Mutations in a minibinder against a RelE/ParE family toxin

The target is a type II toxin-antitoxin system RelE/ParE family toxin from a Chloroflexia bacterium: MMSNIEFRVSPRAEQDLAAIRNYTRKTWGTGQEDAYALVIRNAFGRIQAFPEIGRRVSEQRPTVHELVLEYPTIVYQYAANTVTILRIVNPRRRRKH

The starting design is a 93-residue minibinder: GISEEDIDEALKAYEKLLDENPEEFAIYAKFFTKEEMIRATKGFLESLLKRGKKELVKEFIKKMKGVTSIAEAQELFQEFNNALFRLLEKEAQ

In silico complex, binder last:
Amino acid sequence: MMSNIEFRVSPRAEQDLAAIRNYTRKTWGTGQEDAYALVIRNAFGRIQAFPEIGRRVSEQRPTVHELVLEYPTIVYQYAANTVTILRIVNPRRRRKH
Amino acid sequence: GISEEDIDEALKAYEKLLDENPEEFAIYAKFFTKEEMIRATKGFLESLLKRGKKELVKEFIKKMKGVTSIAEAQELFQEFNNALFRLLEKEAQ
Repeated sequence: MMSNIEFRVSPRAEQDLAAIRNYTRKTWGTGQEDAYALVIRNAFGRIQAFPEIGRRVSEQRPTVHELVLEYPTIVYQYAANTVTILRIVNPRRRRKH
Repeated sequence: GISEEDIDEALKAYEKLLDENPEEFAIYAKFFTKEEMIRATKGFLESLLKRGKKELVKEFIKKMKGVTSIAEAQELFQEFNNALFRLLEKEAQ
């Protein structure tokens, strides 16, 4: 048993991923869409293996972490032996800020 | 130049890395099969070649042959994904 940390993806993060895949496919094609999806899923594995890899977002939400990889940024919660992916954000998504 | 043989050698090195590190691979197997990882990596390299990025492909191939853990391979993939997106963003201006 390599890890006992439970891993979840929130409905909003699923929506983020679907939007990223659709935009990437429309703009640069299915090859780039598949490549980026692999990068994102690899980041999930890194977070599950090392849940404290991301920095804490604020003292007001002490279990929320942010892993900034340039492409993408992943916001997640780590508490009670559980990782929950909250958001997946490209660096050029200004409407989300 | 970059040949299909060069790409195949890098992909074989990556597949060997996955096969030789089964406990580390188990962390990622929840998210991908081995075949999906190899196929996506090949697609990534081909995408770079189609965009004329031969030097990035050469660098990736050289570095991939030298990685010794799946974590190192994932960091390499992340680094090159970032480089590709920076180029794509400039081209989309």

The site centers on a helical stretch of the target, with nonpolar Ala35, Leu38 and Val39 followed by polar Arg41, Asn42 and Arg46, and includes the target's Trp28 and its loop from Leu69 to Tyr71. Binder helices 2 and 3 meet the helical stretch, while helix 5 also reaches the loop.

All structures here are modeled, and every binding outcome is a prediction drawn from them, not a measurement. Each variant is made from and compared with the template, the best binder so far.

The first variant changes phenylalanine 32 to proline and asparagine 82 to alanine. Phe32 rests on target Leu38, Arg41 and Asn42, and Asn82 hydrogen-bonds to the target backbone at Leu69 and Tyr71. The predicted outcome is a loss of binding. Pro32 misses Asn42, and both Ala82 and the binder's Gln78 are left without bonds to the loop. Releasing the loop may be the cost, though the proline could contribute.

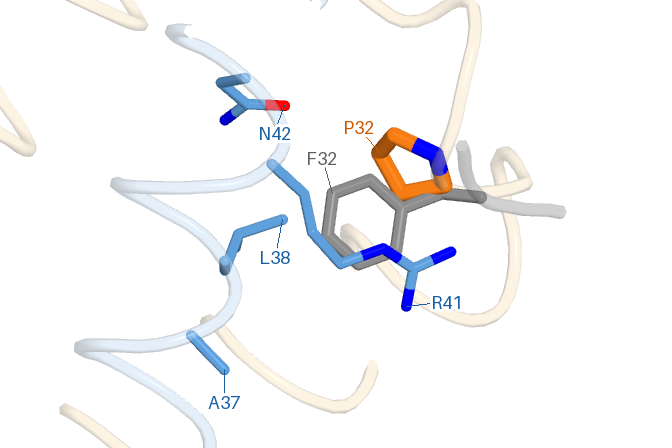
Phenylalanine 32 to proline, with the old side chain gray, the new one orange, and target Leu38, Arg41 and Asn42 blue. In every panel, a dashed line is a polar contact in that particular model; the description keeps to bonds found in a majority of the models.

Tyrosine 28 to histidine comes with phenylalanine 31 to tyrosine. Both original rings touch target Gly45, and Phe31 also meets target Phe7 and Phe44. With these mutations, binding would probably be compromised. His28 moves against target Arg41, Phe44 and Gly45, while Tyr31 only grazes target Val9. The added hydroxyl may suit the nonpolar patch poorly.

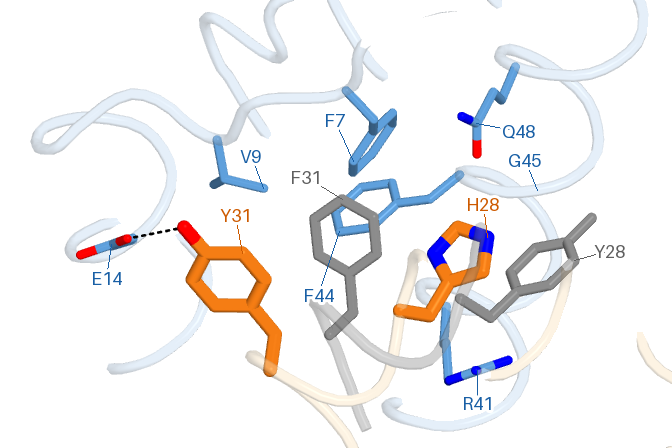
Phenylalanine 31 to tyrosine and tyrosine 28 to histidine near target Phe7, Phe44 and Gly45, with the old binder overlaid on the new pose.

Another variant changes phenylalanine 31 to aspartate, leucine 84 to serine, phenylalanine 85 to glutamine and arginine 86 to leucine. Phe31 covers the nonpolar patch, Leu84 meets target Gln32, Phe85 lies among target Trp28, Gln32, Tyr36 and Tyr71, and Arg86 pairs with target Glu70. Predicted binding trails that of the template. Asp31 gains a salt bridge to target Arg41 but leaves the patch, Gln85 keeps only the tyrosines, and the Glu70 pairing disappears. The new charge pair apparently cannot repay these losses.

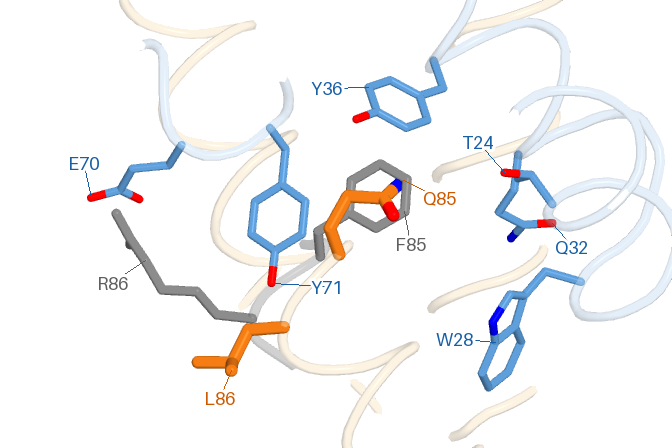
Phenylalanine 85 to glutamine and arginine 86 to leucine beside target Trp28, Tyr36, Glu70 and Tyr71.

Phenylalanine 85 to methionine alone replaces the helix 5 ring among target Trp28, Gln32, Tyr36 and Tyr71. Incorporating it is expected to boost affinity, and this variant becomes the template. Met85 has the same partners, so contacts alone do not explain the gain. A flexible nonpolar chain may fit between the target's rings more easily.

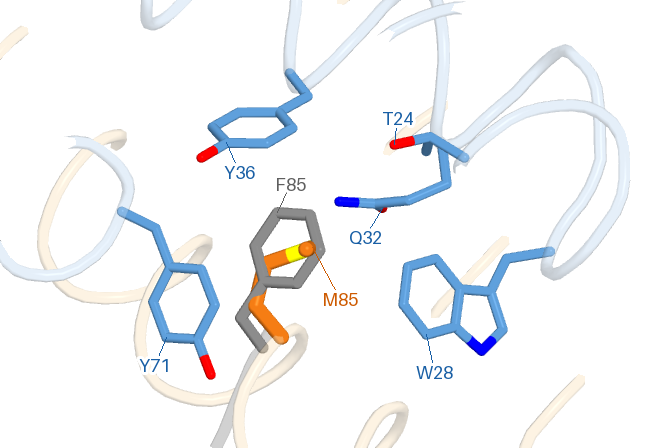
Phenylalanine 85 to methionine among target Trp28, Gln32, Tyr36 and Tyr71.

Tyrosine 28 to threonine and arginine 86 to tryptophan alter the residues facing target Gly45 and Glu70, respectively. The computed verdict is much worse binding. Thr28 only brushes target Asn42, and Trp86 hardly reaches target Tyr71. Losing both a broad ring over glycine and a salt bridge probably accounts for the drop.

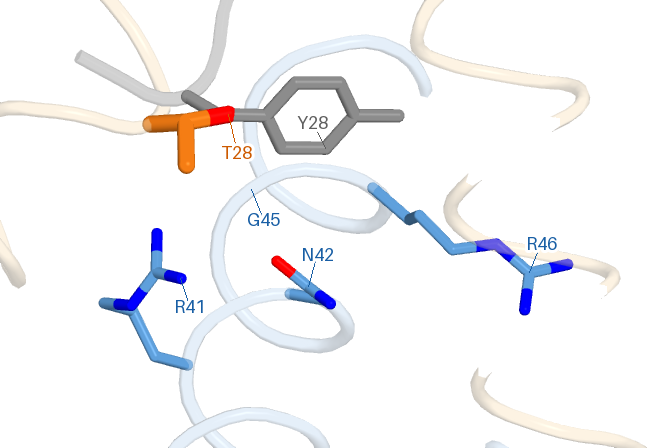
Tyrosine 28 to threonine near target Asn42, Gly45 and Arg46.

Methionine 37 to threonine is paired with glutamate 75 to aspartate. Met37 grazes target Leu38, and Glu75 has no lasting target contact. Modeled binding surpasses that of the template, and both mutations are kept. Thr37 remains peripheral, while Asp75 forms a salt bridge with target Arg46. The shorter acid may place its charge better, although neither mutation is tested alone.

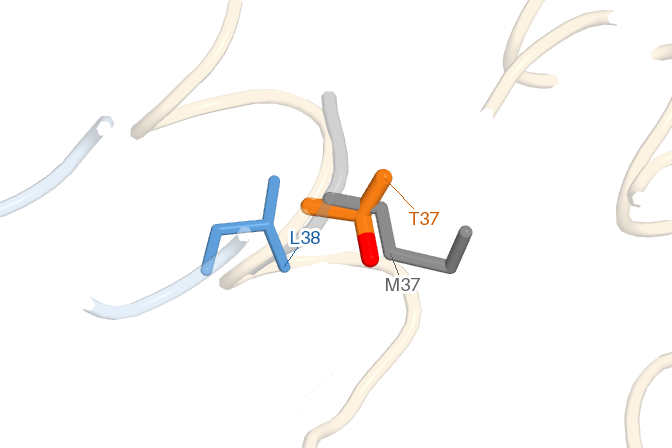
Methionine 37 to threonine beside target Leu38.

Glutamate 36 to leucine changes a helix 3 residue in faint contact with target Arg41. It is not expected to alter affinity, so the template stays. Leu36 lies against Arg41, and this packing may simply offset the lost attraction between charges.

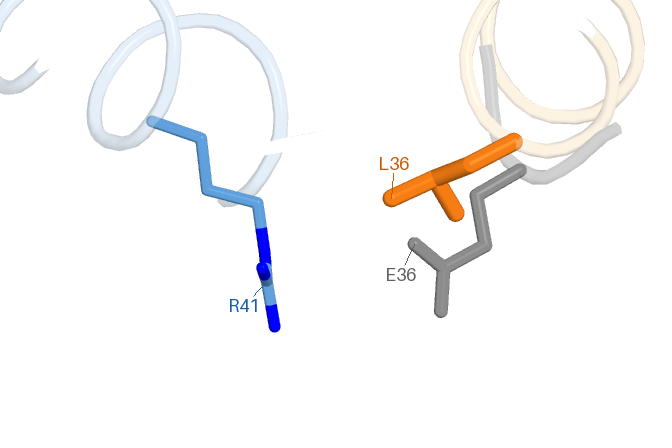
Glutamate 36 to leucine beside target Arg41.

Alanine 92 to glutamine lengthens a residue near the end of helix 5 that has no regular target partner. The predicted outcome is no real change in binding, and the mutation is dropped. Gln92 reaches target Thr27 and Trp28, but contact at this edge seems to be worth little.

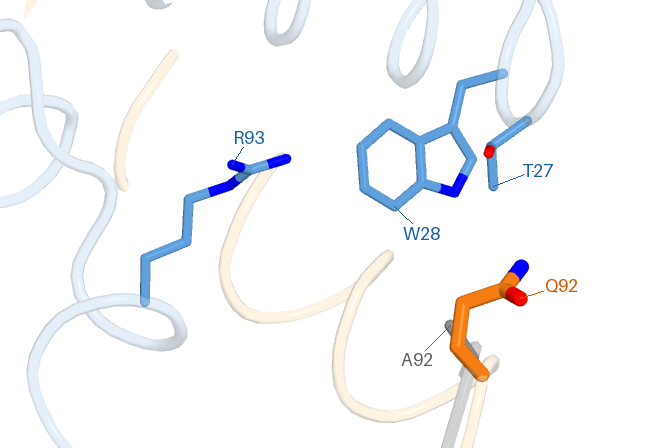
Alanine 92 to glutamine near target Thr27, Trp28 and Arg93.

Isoleucine 27 to leucine reshapes a helix 2 side chain resting on target Ala49. Predicted binding would be essentially untouched, and the template stands. Leu27 skims target Gly45 and Ala49, suggesting that close packing here matters little.

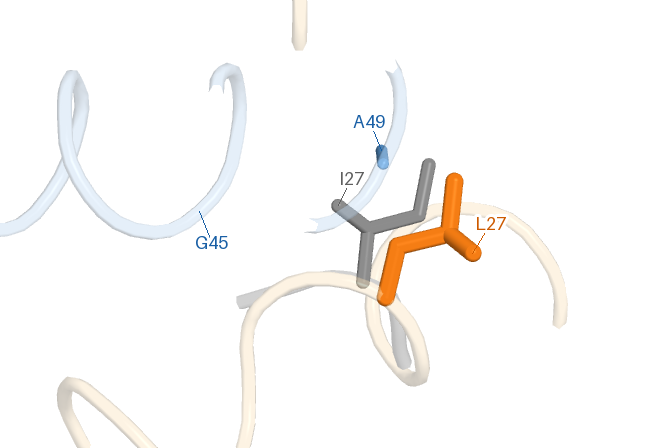
Isoleucine 27 to leucine near target Gly45 and Ala49.

Leucine 88 to phenylalanine comes with glutamate 89 to isoleucine. Leu88 touches target Trp28 and Gln32, while Glu89 touches Trp28 and hydrogen-bonds to target Tyr71. The modeled verdict is worse binding. Phe88 keeps the same partners, but Ile89 retains only its packing against Tyr71. The missing hydrogen bond is a plausible cause, as is the bulk of the new ring.

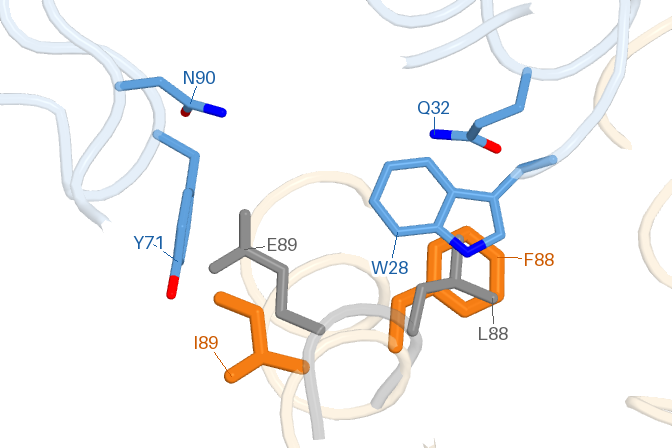
Glutamate 89 to isoleucine and leucine 88 to phenylalanine beside target Trp28, Gln32 and Tyr71.

The next variant changes binder phenylalanine 44 to tyrosine, glutamine 78 to tryptophan, glutamate 89 to methionine and alanine 92 to glutamate. The phenylalanine sits on target Ala35, Gln78 bonds to the target loop's backbone, Glu89 bonds to target Tyr71, and Ala92 is free. Computed binding falls behind the template's. Trp78 spreads over target Val39, Asn42, Ala43, Arg46 and Leu69, but the hydrogen bonds from positions 78 and 89 vanish. Wider contact does not appear to replace them here.

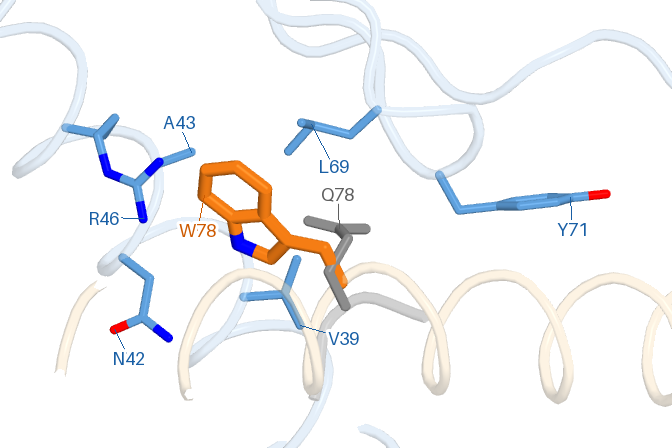
Glutamine 78 to tryptophan among target Val39, Asn42, Arg46 and Leu69.

Tyrosine 28 to tryptophan, glycine 43 to phenylalanine, phenylalanine 44 to histidine and leucine 88 to methionine are made together. In that order, the old binder residues meet target Gly45 and Arg46, Gly31 (faintly), Ala35, and Trp28 and Gln32. The set is predicted to leave affinity about the same and is not adopted. The new tryptophan adds target Ala49, Phe43 covers target Gly31 and Gln32, and Met88 gains a backbone hydrogen bond with target Trp28. Packing lost by binder Phe32, Ala40 and Phe77 may cancel these gains.

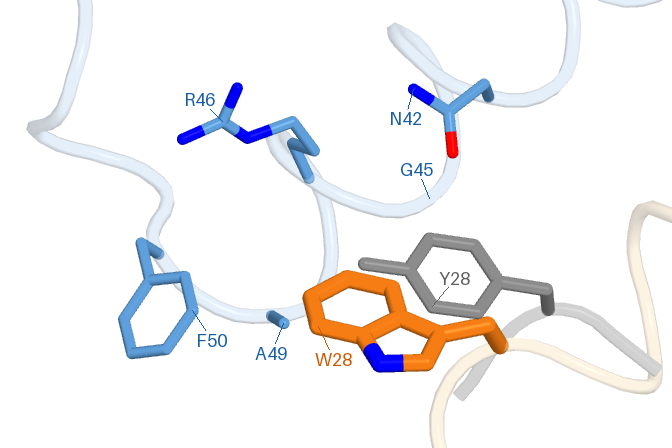
Tyrosine 28 to tryptophan near target Gly45, Arg46 and Ala49.

Alanine 71 to leucine accompanies glutamine 78 to methionine. Ala71 just reaches target Arg46, and Gln78 bonds to the backbone of target Leu69 and Tyr71. The computed outcome is no real change in binding, and neither mutation is kept. Met78 gives up those bonds but lies against target Val39 and Leu69, while Leu71 gains packing and a backbone hydrogen bond with Arg46. The new contacts may balance the loss.

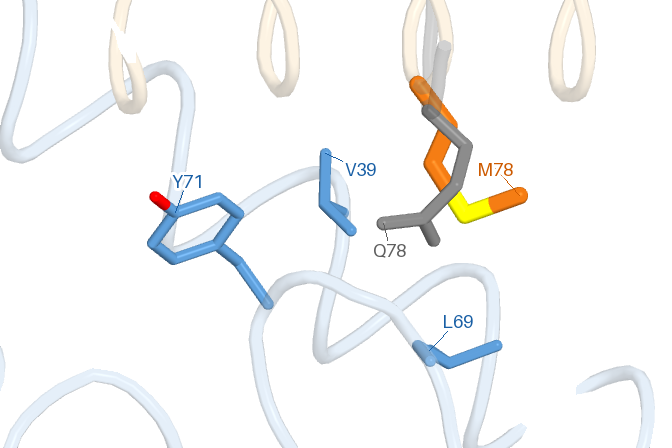
Glutamine 78 to methionine among target Val39, Leu69 and Tyr71.

Another variant combines phenylalanine 32 to tryptophan, phenylalanine 44 to isoleucine, arginine 51 to leucine and leucine 84 to proline. Binder Phe32 meets target Leu38, Arg41 and Asn42, binder Phe44 meets target Ala35, Arg51 bonds to the backbone of target Trp28, and Leu84 grazes target Gln32. Binding would be severely compromised, according to the prediction. Trp32 adds a hydrogen bond to Asn42, but the Trp28 bond goes and binder Phe77 loses packing. Proline may distort helix 5, since it cannot donate a backbone hydrogen bond, though its effect is not isolated.

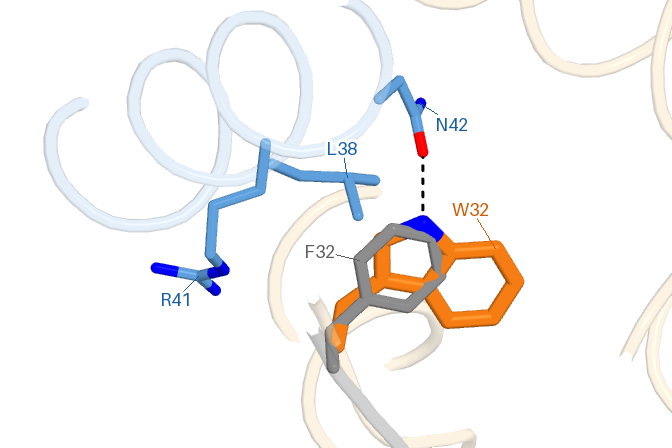
Phenylalanine 32 to tryptophan beside target Leu38, Arg41 and Asn42.

Lysine 30 to phenylalanine and phenylalanine 31 to leucine change neighbors in helix 2. Lys30 brushes target Phe7 and Gln48, while Phe31 covers target Phe7, Phe44 and Gly45 and has a backbone hydrogen bond with target Arg41. The predicted verdict is far weaker binding. Phe30 settles on Phe7 and Gln48, but Leu31 touches only target Arg41 and Phe44, without the bond. Along with the tyrosine and aspartate variants, this suggests that position 31 needs a nonpolar ring.

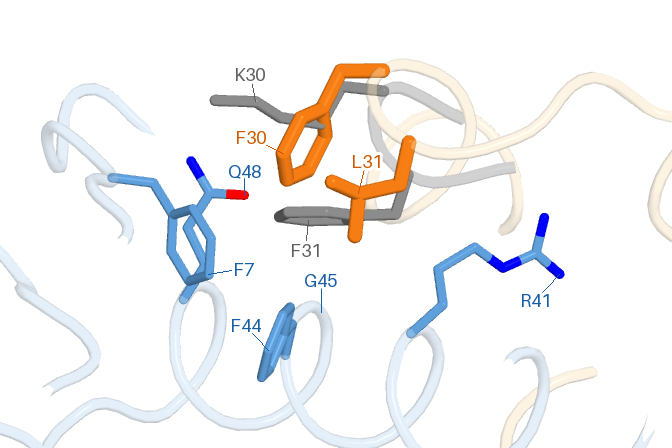
Phenylalanine 31 to leucine and lysine 30 to phenylalanine near target Phe7, Arg41, Phe44 and Gln48.

Glutamine 78 to tyrosine, made alone, replaces an amide bonded to the target loop's backbone. Modeled binding trails that of the template. Tyr78 contacts target Val39, Asn42 and Leu69 and bonds to the backbone of target Ala43 instead. A rigid ring may compensate for the lost loop bonds less well than methionine does alongside Leu71.

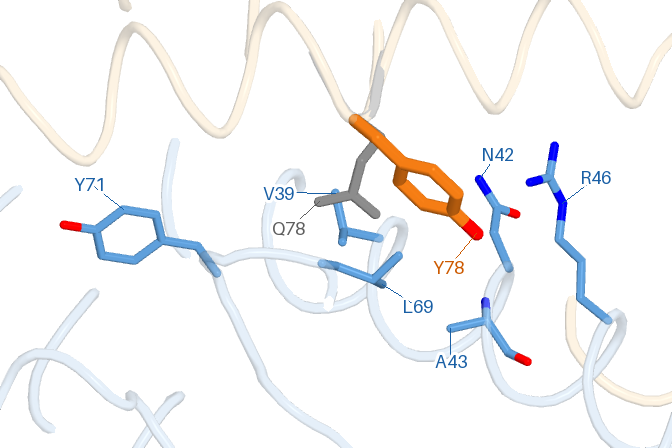
Glutamine 78 to tyrosine among target Val39, Asn42, Ala43 and Leu69.

Isoleucine 27 to leucine, glutamate 36 to leucine and leucine 88 to methionine return together with asparagine 81 to phenylalanine. Ile27 touches target Ala49, Glu36 grazes target Arg41, and Leu88 meets target Trp28 and Gln32. Asn81 bonds to Gln32 and touches target Val39. Incorporating the set is expected to raise affinity, and it becomes the template. Phe81 nestles among target Ala35, Tyr36, Val39 and Tyr71, Leu36 lies on Arg41, and Leu27 loses contact. Filling this largely nonpolar hollow is the likeliest benefit, since the other mutations appear in neutral variants, but Phe81 is not tested alone.

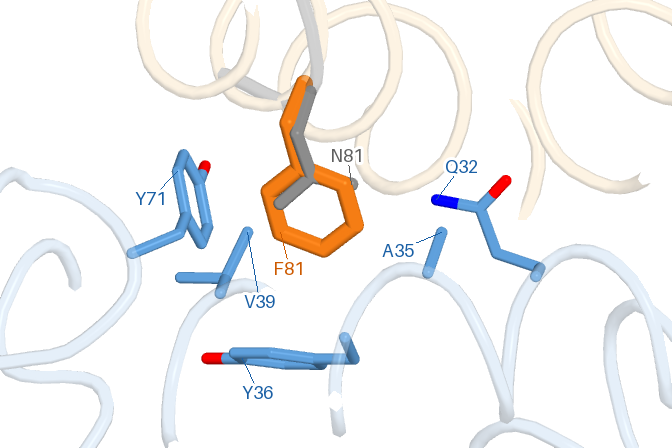
Asparagine 81 to phenylalanine among target Ala35, Tyr36, Val39 and Tyr71.

Glutamine 78 to glutamate puts an acid in place of the amide bonded to target Leu69 and Tyr71. The predicted outcome is a loss of binding. Glu78 still touches Leu69 but makes neither backbone bond, and binder Asn82 loses its bond to Leu69. Glutamate probably suffers from lacking a hydrogen donor while bringing a charge into a sheltered spot.

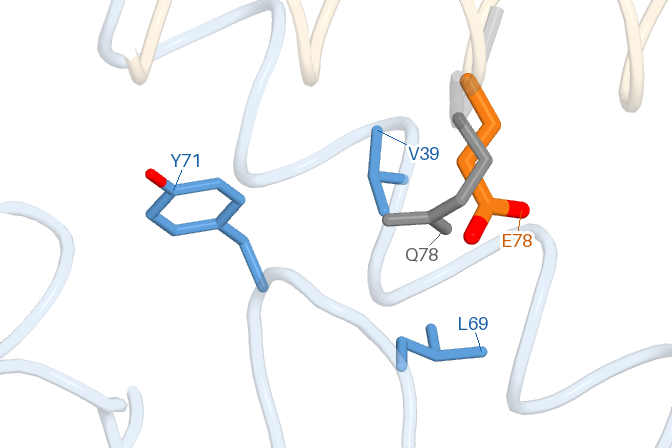
Glutamine 78 to glutamate among target Val39, Leu69 and Tyr71.

Lysine 62 to glutamate, phenylalanine 81 to asparagine, asparagine 82 to lysine and alanine 92 to glutamate form another variant. Lys62 and Ala92 lack stable target contacts, Phe81 fills the hollow, and Asn82 bonds to the backbone of target Leu69. With these mutations, predicted binding would be greatly weakened. Asn81 returns to target Gln32 and Val39, and Lys82 touches only target Glu70. Emptying the hollow while loosening the loop probably explains the fall.

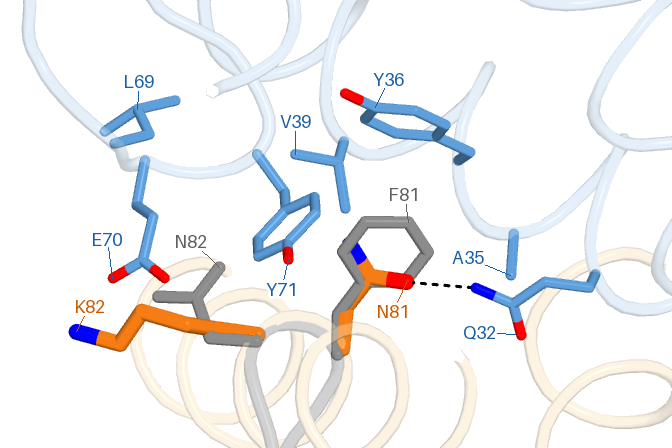
Phenylalanine 81 to asparagine and asparagine 82 to lysine near target Tyr36, Val39, Leu69, Glu70 and Tyr71.

The best design carries Leu27, Leu36, Thr37, Asp75, Phe81, Met85 and Met88. Its interface is modeled with confidence, and it is predicted to bind far better than the start: GISEEDIDEALKAYEKLLDENPEEFALYAKFFTKELTIRATKGFLESLLKRGKKELVKEFIKKMKGVTSIAEAQDLFQEFFNALMRLMEKEAQ

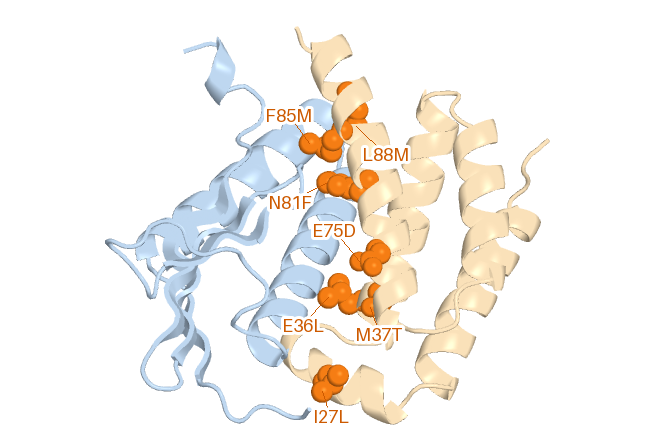
The whole final complex, with the target pale blue, the binder pale orange and side chains that differ from the start as orange spheres.

The predictions favor a binder with a nonpolar face on helix 5: Phe77 over target Ala35, Leu38 and Val39, a ring at 81 reaching target Tyr36 and Tyr71, flexible methionine at 85, and methionine or leucine at 88 beside target Trp28. On helix 2, they favor phenylalanine at 31 against target Phe7 and Phe44, and a large aromatic residue at 28 over target Gly45.

Around that core, they favor well-placed polar groups. Binder amides at 78 and 82 bond to the target loop's backbone, Asp75 and Arg86 pair with target Arg46 and Glu70, and Glu89 bonds to target Tyr71. The single changes at binder positions 27, 36 and 92 make little predicted difference. The models argue against a ring or an acid at 78 and, on the evidence of combined mutations, against replacing Phe31, Asn82, Arg86 or Glu89 or placing proline within helix 5.